Interface mutations in a nanobody against an Anaeromyxobacter response regulator receiver protein

The starting design is a 113-residue nanobody (VHH) with no reliably defined position on its target, a response regulator receiver protein from Anaeromyxobacter. All structures and outcomes here are computed, and none comes from measurement.

Starting nanobody: QVQLVESGGGLVQPGRSLRLSCAASGYPISRFRVAWYRQAPGKQRELVASISNGGSADYADSVKGRFTISRDNGKNTVYLQMNSLKPEDTAVYYCNVLARSYWGQGTQVTVSS

Target: MALTPVHVLPLTSTSRPRASREPCCVLVIEDDPDIREALAEALGYEGYDVLLAENGQEGLDVLREHSRPHVILLDLLMPVMSGWQFRQEQLADPALAGIPVVVVSASPPGDARPDRYLPKPFSIDDLLCAVAELSEPLRQRC

Structure prediction before any mutation:
């Protein structure tokens, strides 16, 4: 049973826009089911719409089948297609290359060339700040 | 504890319609994306349709134009309206919240002449 959702509510948030009917969307690409679930719950409680993928190939499939996310959270070590392989494919596709990427990994990003890198272990507050900065760039920084 | 109960499945002839329901209890689902998946015998589970917390819907190519996902947050329920059913739609249909965290037990849909 996950015990983090309620206790991870943002303590520093002062306001949030309510004008949009379509919330910002985050695609989480993470092979560990417990981490993937925890990220989905934390982002959902913050009001984000969340798409999930278990590996890089599923991440590409989601991008081709669904409305484009505003930010991608990307783990690097995954079976089937690694995060480095996913990033290579994303950057080679002009329709996808502009989507910002936060790499969340124990491994240094190297050729993944993320817009942000969060080494594991990371705090939920740092994750939410990175997502907010990349999805809503005019928003005041944490 | 979140519980999801799918209902509305059955045996139907090709070309007919069914409406599936996914009723959630113990947890409000209004903040989360909800999806319908299906699994035919011997095949991997596949995404059929999803609906965001803001009401935007996405569909697999194989069901676009025939299936409609909708939500009623007041009843804590998500629906899948399935029109123009084909034998290829035969499967167990599952609803899911938080993309894999909470699954129902599934409801069987069989389309056959």
């Amino acid at each position: 049973m996950a015990l983090t959702p309620v206790h991870v509510l943002p303590l520093t948030s002062t306001s949030r826009p309510r004008a949009s009917r379509e919330p910002c969307c985050v695609l989480v690409i993470e092979d560990d089911p417990d981490i993937r679930e925890a990220l989905a719950e934390a982002l959902g409680y913050e009001g984000y719409d969340v798409l999930l993928a278990e590996n890089g190939q599923e991440g590409l499939d989601v991008l081709r089948e669904h409305s484009r996310p505003h930010v991608i959270l990307l783990d690097l070590l995954m079976p089937v297609m690694s995060g480095w392989q996913f990033r290579q494919e994303q950057l080679a596709d002009p329709a996808l290359a502009g989507i910002p990427v936060v790499v969340v990994s124990a491994s240094p990003p190297g050729d993944a060339r993320p817009d942000r890198y969060l080494p594991k272990p990371f705090s939920i507050d740092d994750l939410l700040c990175a997502v907010a900065e990349l999805s809503e760039p005019l928003r005041q920084r944490c | 504890q979140v519980q999801l109960v799918e209902s509305g499945g059955g045996l139907v002839q090709p070309g007919r319609s069914l409406r599936l329901s996914c009723a959630a209890s113990g947890y409000p689902i209004s903040r989360f994306r909800v999806a319908w998946y299906r699994q035919a015998p011997g095949k991997q589970r596949e995404l059929v349709a999803s609906i965001s917390n803001g009401g935007s819907a996405d569909y697999a190519d194989s069901v676009k134009g025939r299936f409609t996902i909708s939500r009623d947050n007041g009843k804590n329920t998500v629906y899948l309206q399935m029109n123009s059913l084909k034998p290829e739609d035969t499967a167990v249909y599952y609803c899911n919240v938080l993309a894999r965290s909470y699954w129902g037990q599934g409801t069987q849909v069989t389309v056959s002449s």

Residues are numbered sequentially along each chain, not by an antibody scheme. Each candidate is made from, and compared with, the best design so far, called the template.

(1) Tyr27Leu in the binding loop CDR1, with Ala99Tyr and Arg100Tyr in CDR3, decreases predicted affinity. Neither template nor candidate is placed with confidence, so contacts cannot explain the difference.

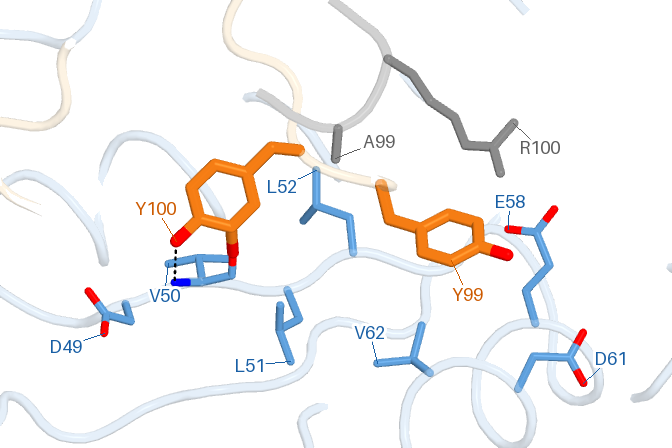
Ala99Tyr and Arg100Tyr with target Asp49, Leu51 and Leu52, showing old side chains in gray, new ones in orange and target residues in blue. Here and below, any dashes link polar atoms that lie close in one sampled model; only those that persist from model to model count as bonds in the text.

(2) With Ser50Gly and Asn53Glu in CDR2 and Tyr102His in CDR3, predicted affinity decreases. The binding mode is still unresolved, and the starting design remains the template.

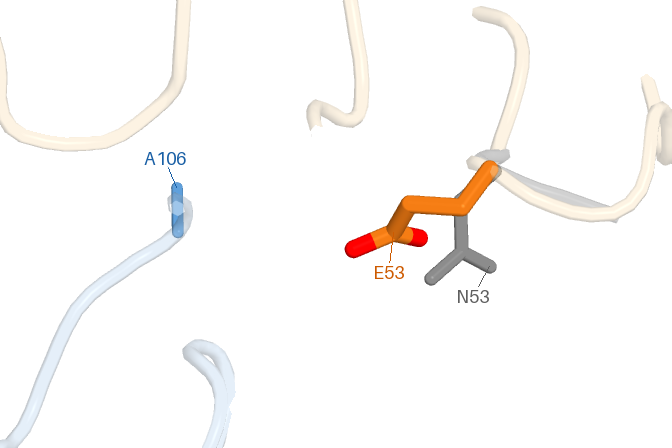
Asn53Glu with target Ala106, the earlier binder superposed on the new pose.

(3) Combining Ser56Arg in CDR2 with Leu98Val in CDR3 increases predicted affinity. A defined complex emerges, in which binder Arg56 lies against target Glu22 and forms salt bridges with it and Asp49, while binder Val98 rests on target Leu52. Charge pairing and hydrophobic contact may both help to anchor the nanobody, but their effects cannot be separated. Both mutations enter the template.

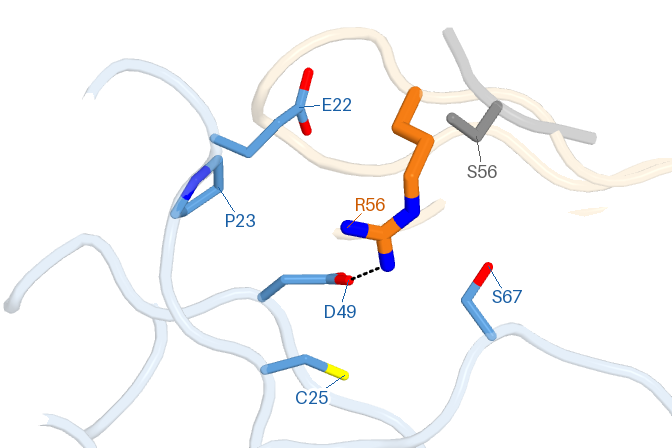
Ser56Arg with target Glu22, Pro23 and Asp49.

(4) The CDR3 mutation Ser101Ile decreases predicted affinity and is not kept. The serine has no persistent contact with the target, yet the pose becomes uncertain with isoleucine. Lost contacts do not explain this; the branched side chain may alter the shape of the loop.

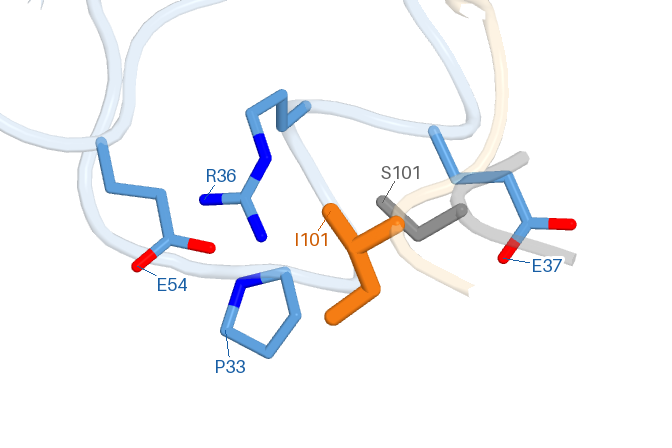
Ser101Ile with target Pro33, Arg36, Glu37 and Glu54.

(5) When Tyr27Leu is made alone in CDR1, predicted affinity decreases sharply. The tyrosine only grazes target Glu41, which is too little to explain why the leucine candidate has no clear placement. The aromatic ring possibly supports the conformation of CDR1, and it stays in the template.

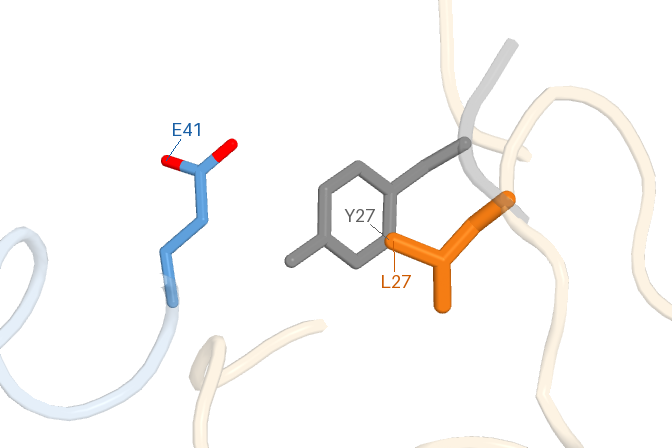
Tyr27Leu with target Glu41.

(6) The CDR1 mutations Tyr27Glu, Phe32Leu and Arg33Phe together bring a large decrease in predicted affinity. In the template, binder Phe32 covers Glu41, Gly44 and Tyr45 on a target helix, while binder Arg33 forms a salt bridge with target Asp49 and lies against Leu51. The candidate has no reliable pose and is dropped. Removing a positive charge and adding a negative one near target Glu41 probably suits this acidic surface poorly, although no single mutation can be blamed.

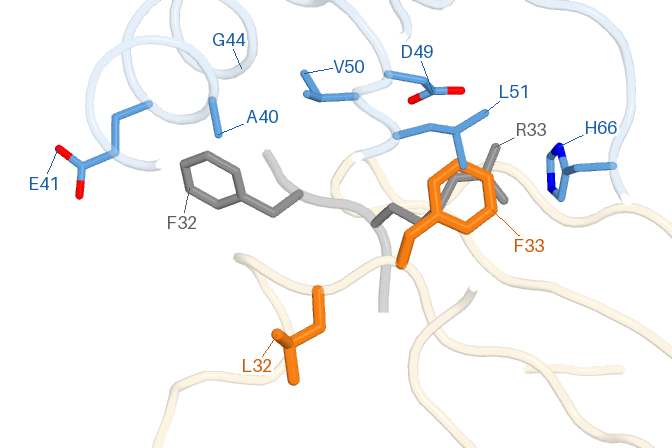
Arg33Phe and Phe32Leu with target Glu41, Gly44, Asp49 and Leu51.

(7) Ala99His in CDR3 increases predicted affinity. Alanine reaches only target Ala40, whereas histidine spans Glu37, Ala40 and Glu41 and hydrogen-bonds to Glu41. Binder Tyr27 also gains packing and a hydrogen bond with that glutamate, and binder Pro28 meets target Tyr45. Binder Leu47, Asp58 and Val98 lose their contacts with target His66, Ser67 and Leu52, respectively. Fuller engagement of the helix around the polar ring appears to outweigh these losses, and His99 is carried forward.

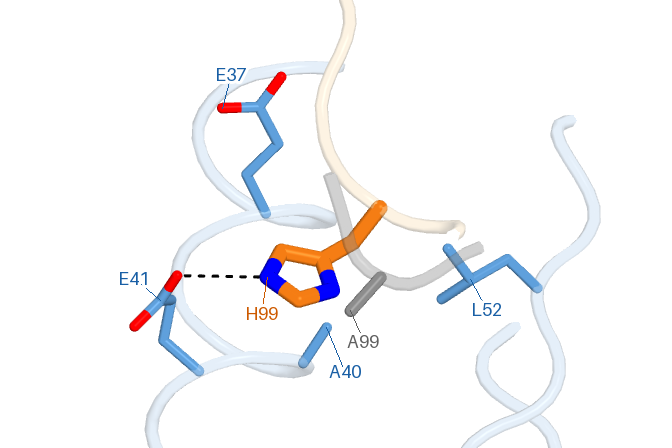
Ala99His with target Glu37, Ala40, Glu41 and Leu52.

(8) With Phe32Val alone in CDR1, predicted affinity decreases steeply, and the mutation is discarded. The phenylalanine ring rests on target Glu41, Gly44 and Tyr45, but with valine the complex is no longer well defined. Glycine leaves the helix backbone exposed, and valine is probably too short to cover that flat patch.

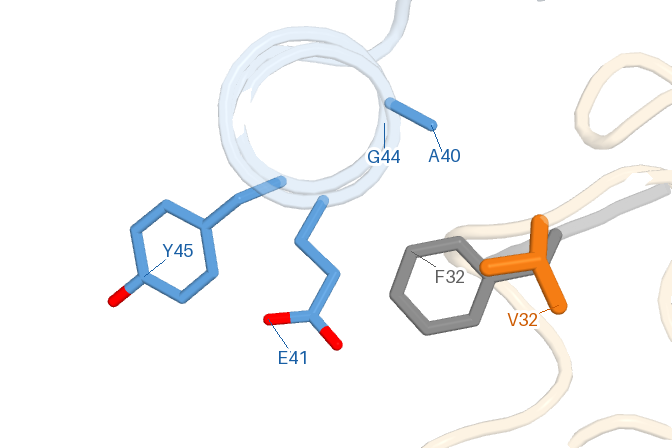
Phe32Val with target Ala40, Glu41, Gly44 and Tyr45.

(9) Ser50Phe and Asn53Asp in CDR2, combined with Arg100Lys in CDR3, greatly decrease predicted affinity. In the template, Ser50 has no consistent partner and Arg100 only brushes target Glu37, but Asn53 hydrogen-bonds to the backbone of target Gly47 and Tyr48 and touches Asp49. The candidate cannot be placed reliably. Aspartate lacks the amide donor and could be repelled by Asp49, though the bulk of Phe50 could equally be responsible. The template is unchanged.

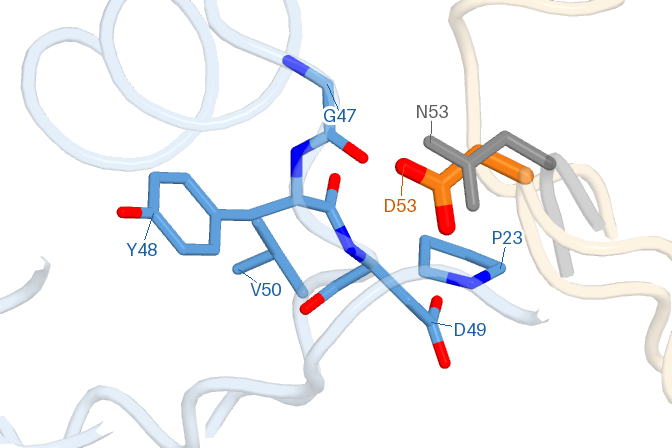
Asn53Asp with target Gly47, Tyr48 and Asp49, the candidate superposed on the template's pose.

(10) On its own, Arg100Lys in CDR3 increases predicted affinity and joins the template. Where arginine scarcely meets target Glu37, lysine lies along it and forms salt bridges with both Glu37 and Glu41. The charge is the same, so the gain presumably comes from geometry. This also suggests that the CDR2 mutations account for the loss in candidate 9.

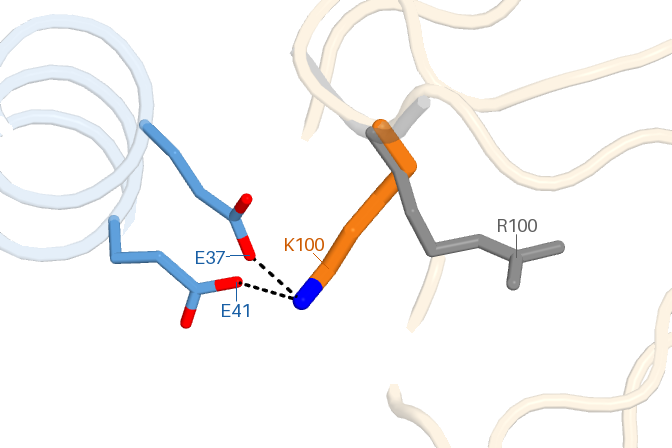
Arg100Lys with target Glu37 and Glu41.

(11) Phe32Trp in CDR1 gives a decrease in predicted affinity. Tryptophan keeps contact with target Glu41 and Gly44 but loses Tyr45. Binder Pro28 also parts from Tyr45, and binder Tyr27 loses its hydrogen bond to Glu41. New packing of binder Leu47 against target Glu65, and hydrogen bonds from binder Asp58 to target Ser67, apparently do not compensate. The larger ring seems to disturb the seating of CDR1 on the helix, and Phe32 is retained.

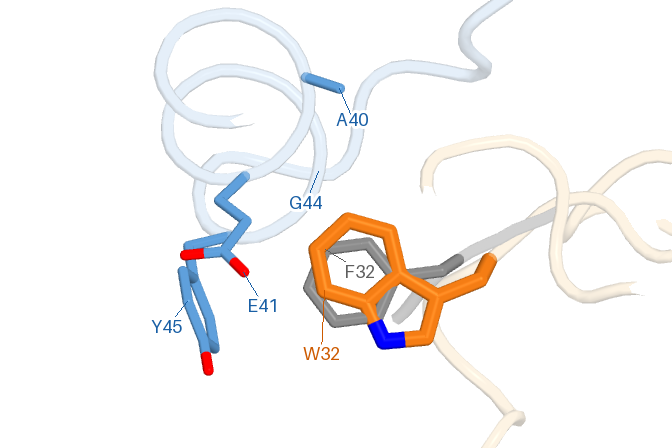
Phe32Trp with target Ala40, Glu41, Gly44 and Tyr45.

(12) With Ser52Asn and Arg56Ser in CDR2 and Tyr102Phe in CDR3, predicted affinity increases. The nanobody shifts on the target. Binder Asn52 keeps the serine's packing against target Asp49 and adds hydrogen bonds to Glu22 and Asp49. At binder position 56, a hydrogen bond replaces the salt bridge to Glu22, while position 102 makes no lasting contact before or after. Neutral donors thus seem able to serve this acidic pair. All three mutations are carried forward.

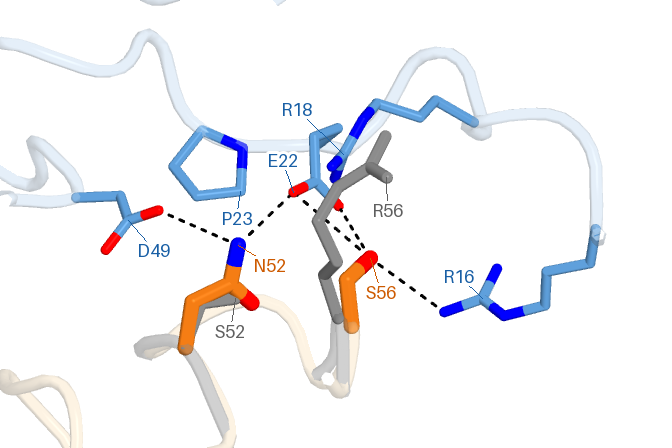
Arg56Ser and Ser52Asn with target Glu22, Pro23 and Asp49, the earlier binder superposed on the new pose.

(13) The CDR1 charge reversal Arg33Glu decreases predicted affinity severely. Arginine pairs with target Asp49 and leans on Leu51, whereas the glutamate candidate finds no settled position. Replacing a salt bridge with repulsion between carboxylates is the likely cause. Arg33 stays.

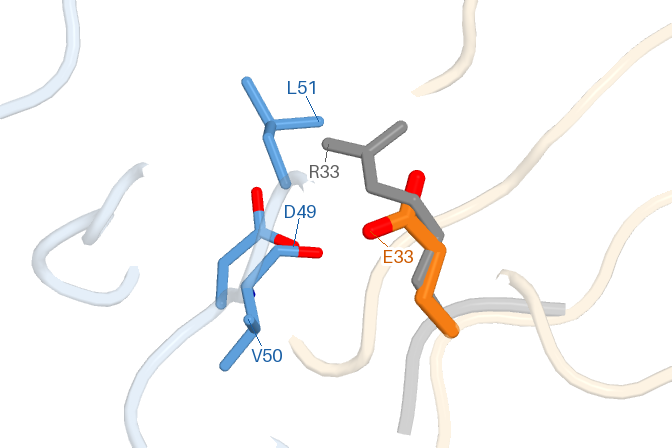
Arg33Glu with target Asp49, Val50 and Leu51, the candidate superposed on the template's pose.

(14) After the CDR2 reversion Asn52Ser, predicted affinity decreases. Serine still hydrogen-bonds to target Glu22 and touches Asp49, but the hydrogen bond to Asp49 disappears, as does the packing of binder Asn53 against target Pro23. This isolates a contribution from Asn52, whose longer side chain is probably better able to bridge both acids. The template keeps asparagine.

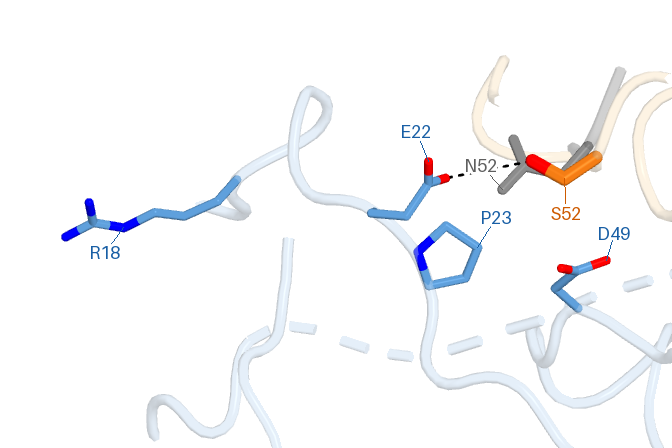
Asn52Ser with target Arg18, Glu22, Pro23 and Asp49.

(15) Ser50Ile in CDR2 produces a large decrease in predicted affinity and is not adopted. The serine makes only glancing contact with target Leu9, and with isoleucine the pose becomes doubtful. So slight a contact does not explain the size of the effect.

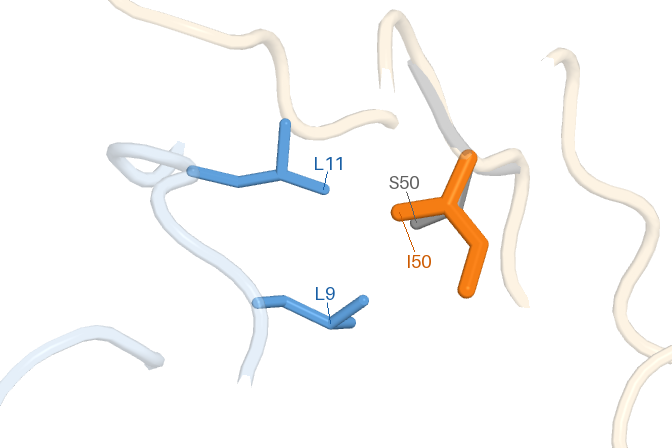
Ser50Ile with target Leu9 and Leu11, the candidate superposed on the template's pose.

(16) When Pro28Glu and Arg33Ile in CDR1 accompany Ser56Gln in CDR2, predicted affinity decreases strongly. In the template, Pro28 rests on target Tyr45, Arg33 engages target Asp49 and Leu51, and Ser56 hydrogen-bonds to target Glu22. The candidate lacks a dependable binding mode and is set aside. Loss of the Arg33 salt bridge is a plausible cause, but the other mutations may contribute.

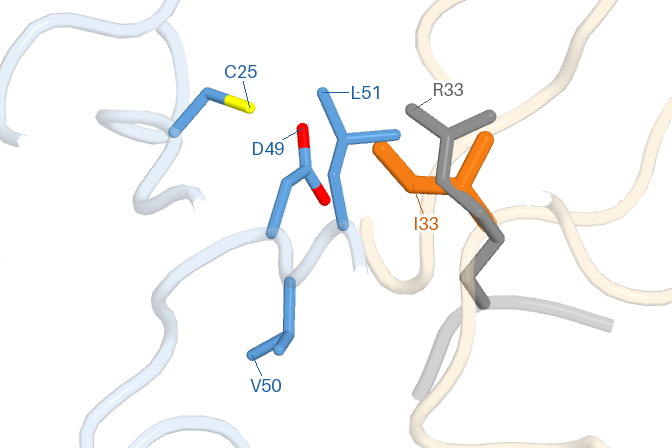
Arg33Ile with target Cys25, Asp49, Val50 and Leu51.

The best design overall is candidate 12, which differs from the start by Ser52Asn, Leu98Val, Ala99His, Arg100Lys and Tyr102Phe, with position 56 back at serine. Its interface is modelled with confidence, and its predicted affinity is far above that of the starting design.

Final nanobody: QVQLVESGGGLVQPGRSLRLSCAASGYPISRFRVAWYRQAPGKQRELVASINNGGSADYADSVKGRFTISRDNGKNTVYLQMNSLKPEDTAVYYCNVVHKSFWGQGTQVTVSS

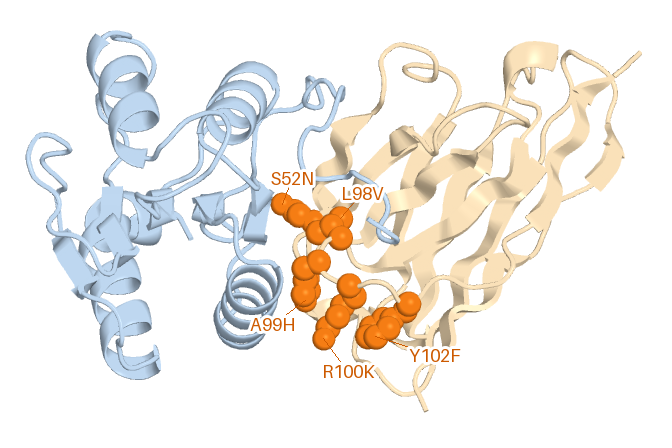
The final complex, with the target in pale blue, the binder in pale orange and side chains that differ from the start as orange spheres.

The predictions favor a binder that meets two acidic patches with positive charges and hydrogen-bond donors. At the target helix bearing Glu37 and Glu41, they favor histidine at binder position 99, lysine at 100 and tyrosine at 27. Position 32 does best with phenylalanine over target Gly44 and Tyr45, with binder Pro28 and Arg31 also against Tyr45. Around target Glu22 and Asp49, the preferred arrangement is a salt bridge from binder Arg33, a bridging amide at 52, a backbone-binding amide at 53 and a hydroxyl at 56. Binder framework residues Tyr37 and Leu47 add hydrophobic contact with target Val6 and Leu9, respectively.

The predictions disfavor a negative charge at binder position 33, a smaller or larger side chain at 32, leucine at 27, and isoleucine in place of serine at 50 or 101, even though those serines make little or no contact with the target.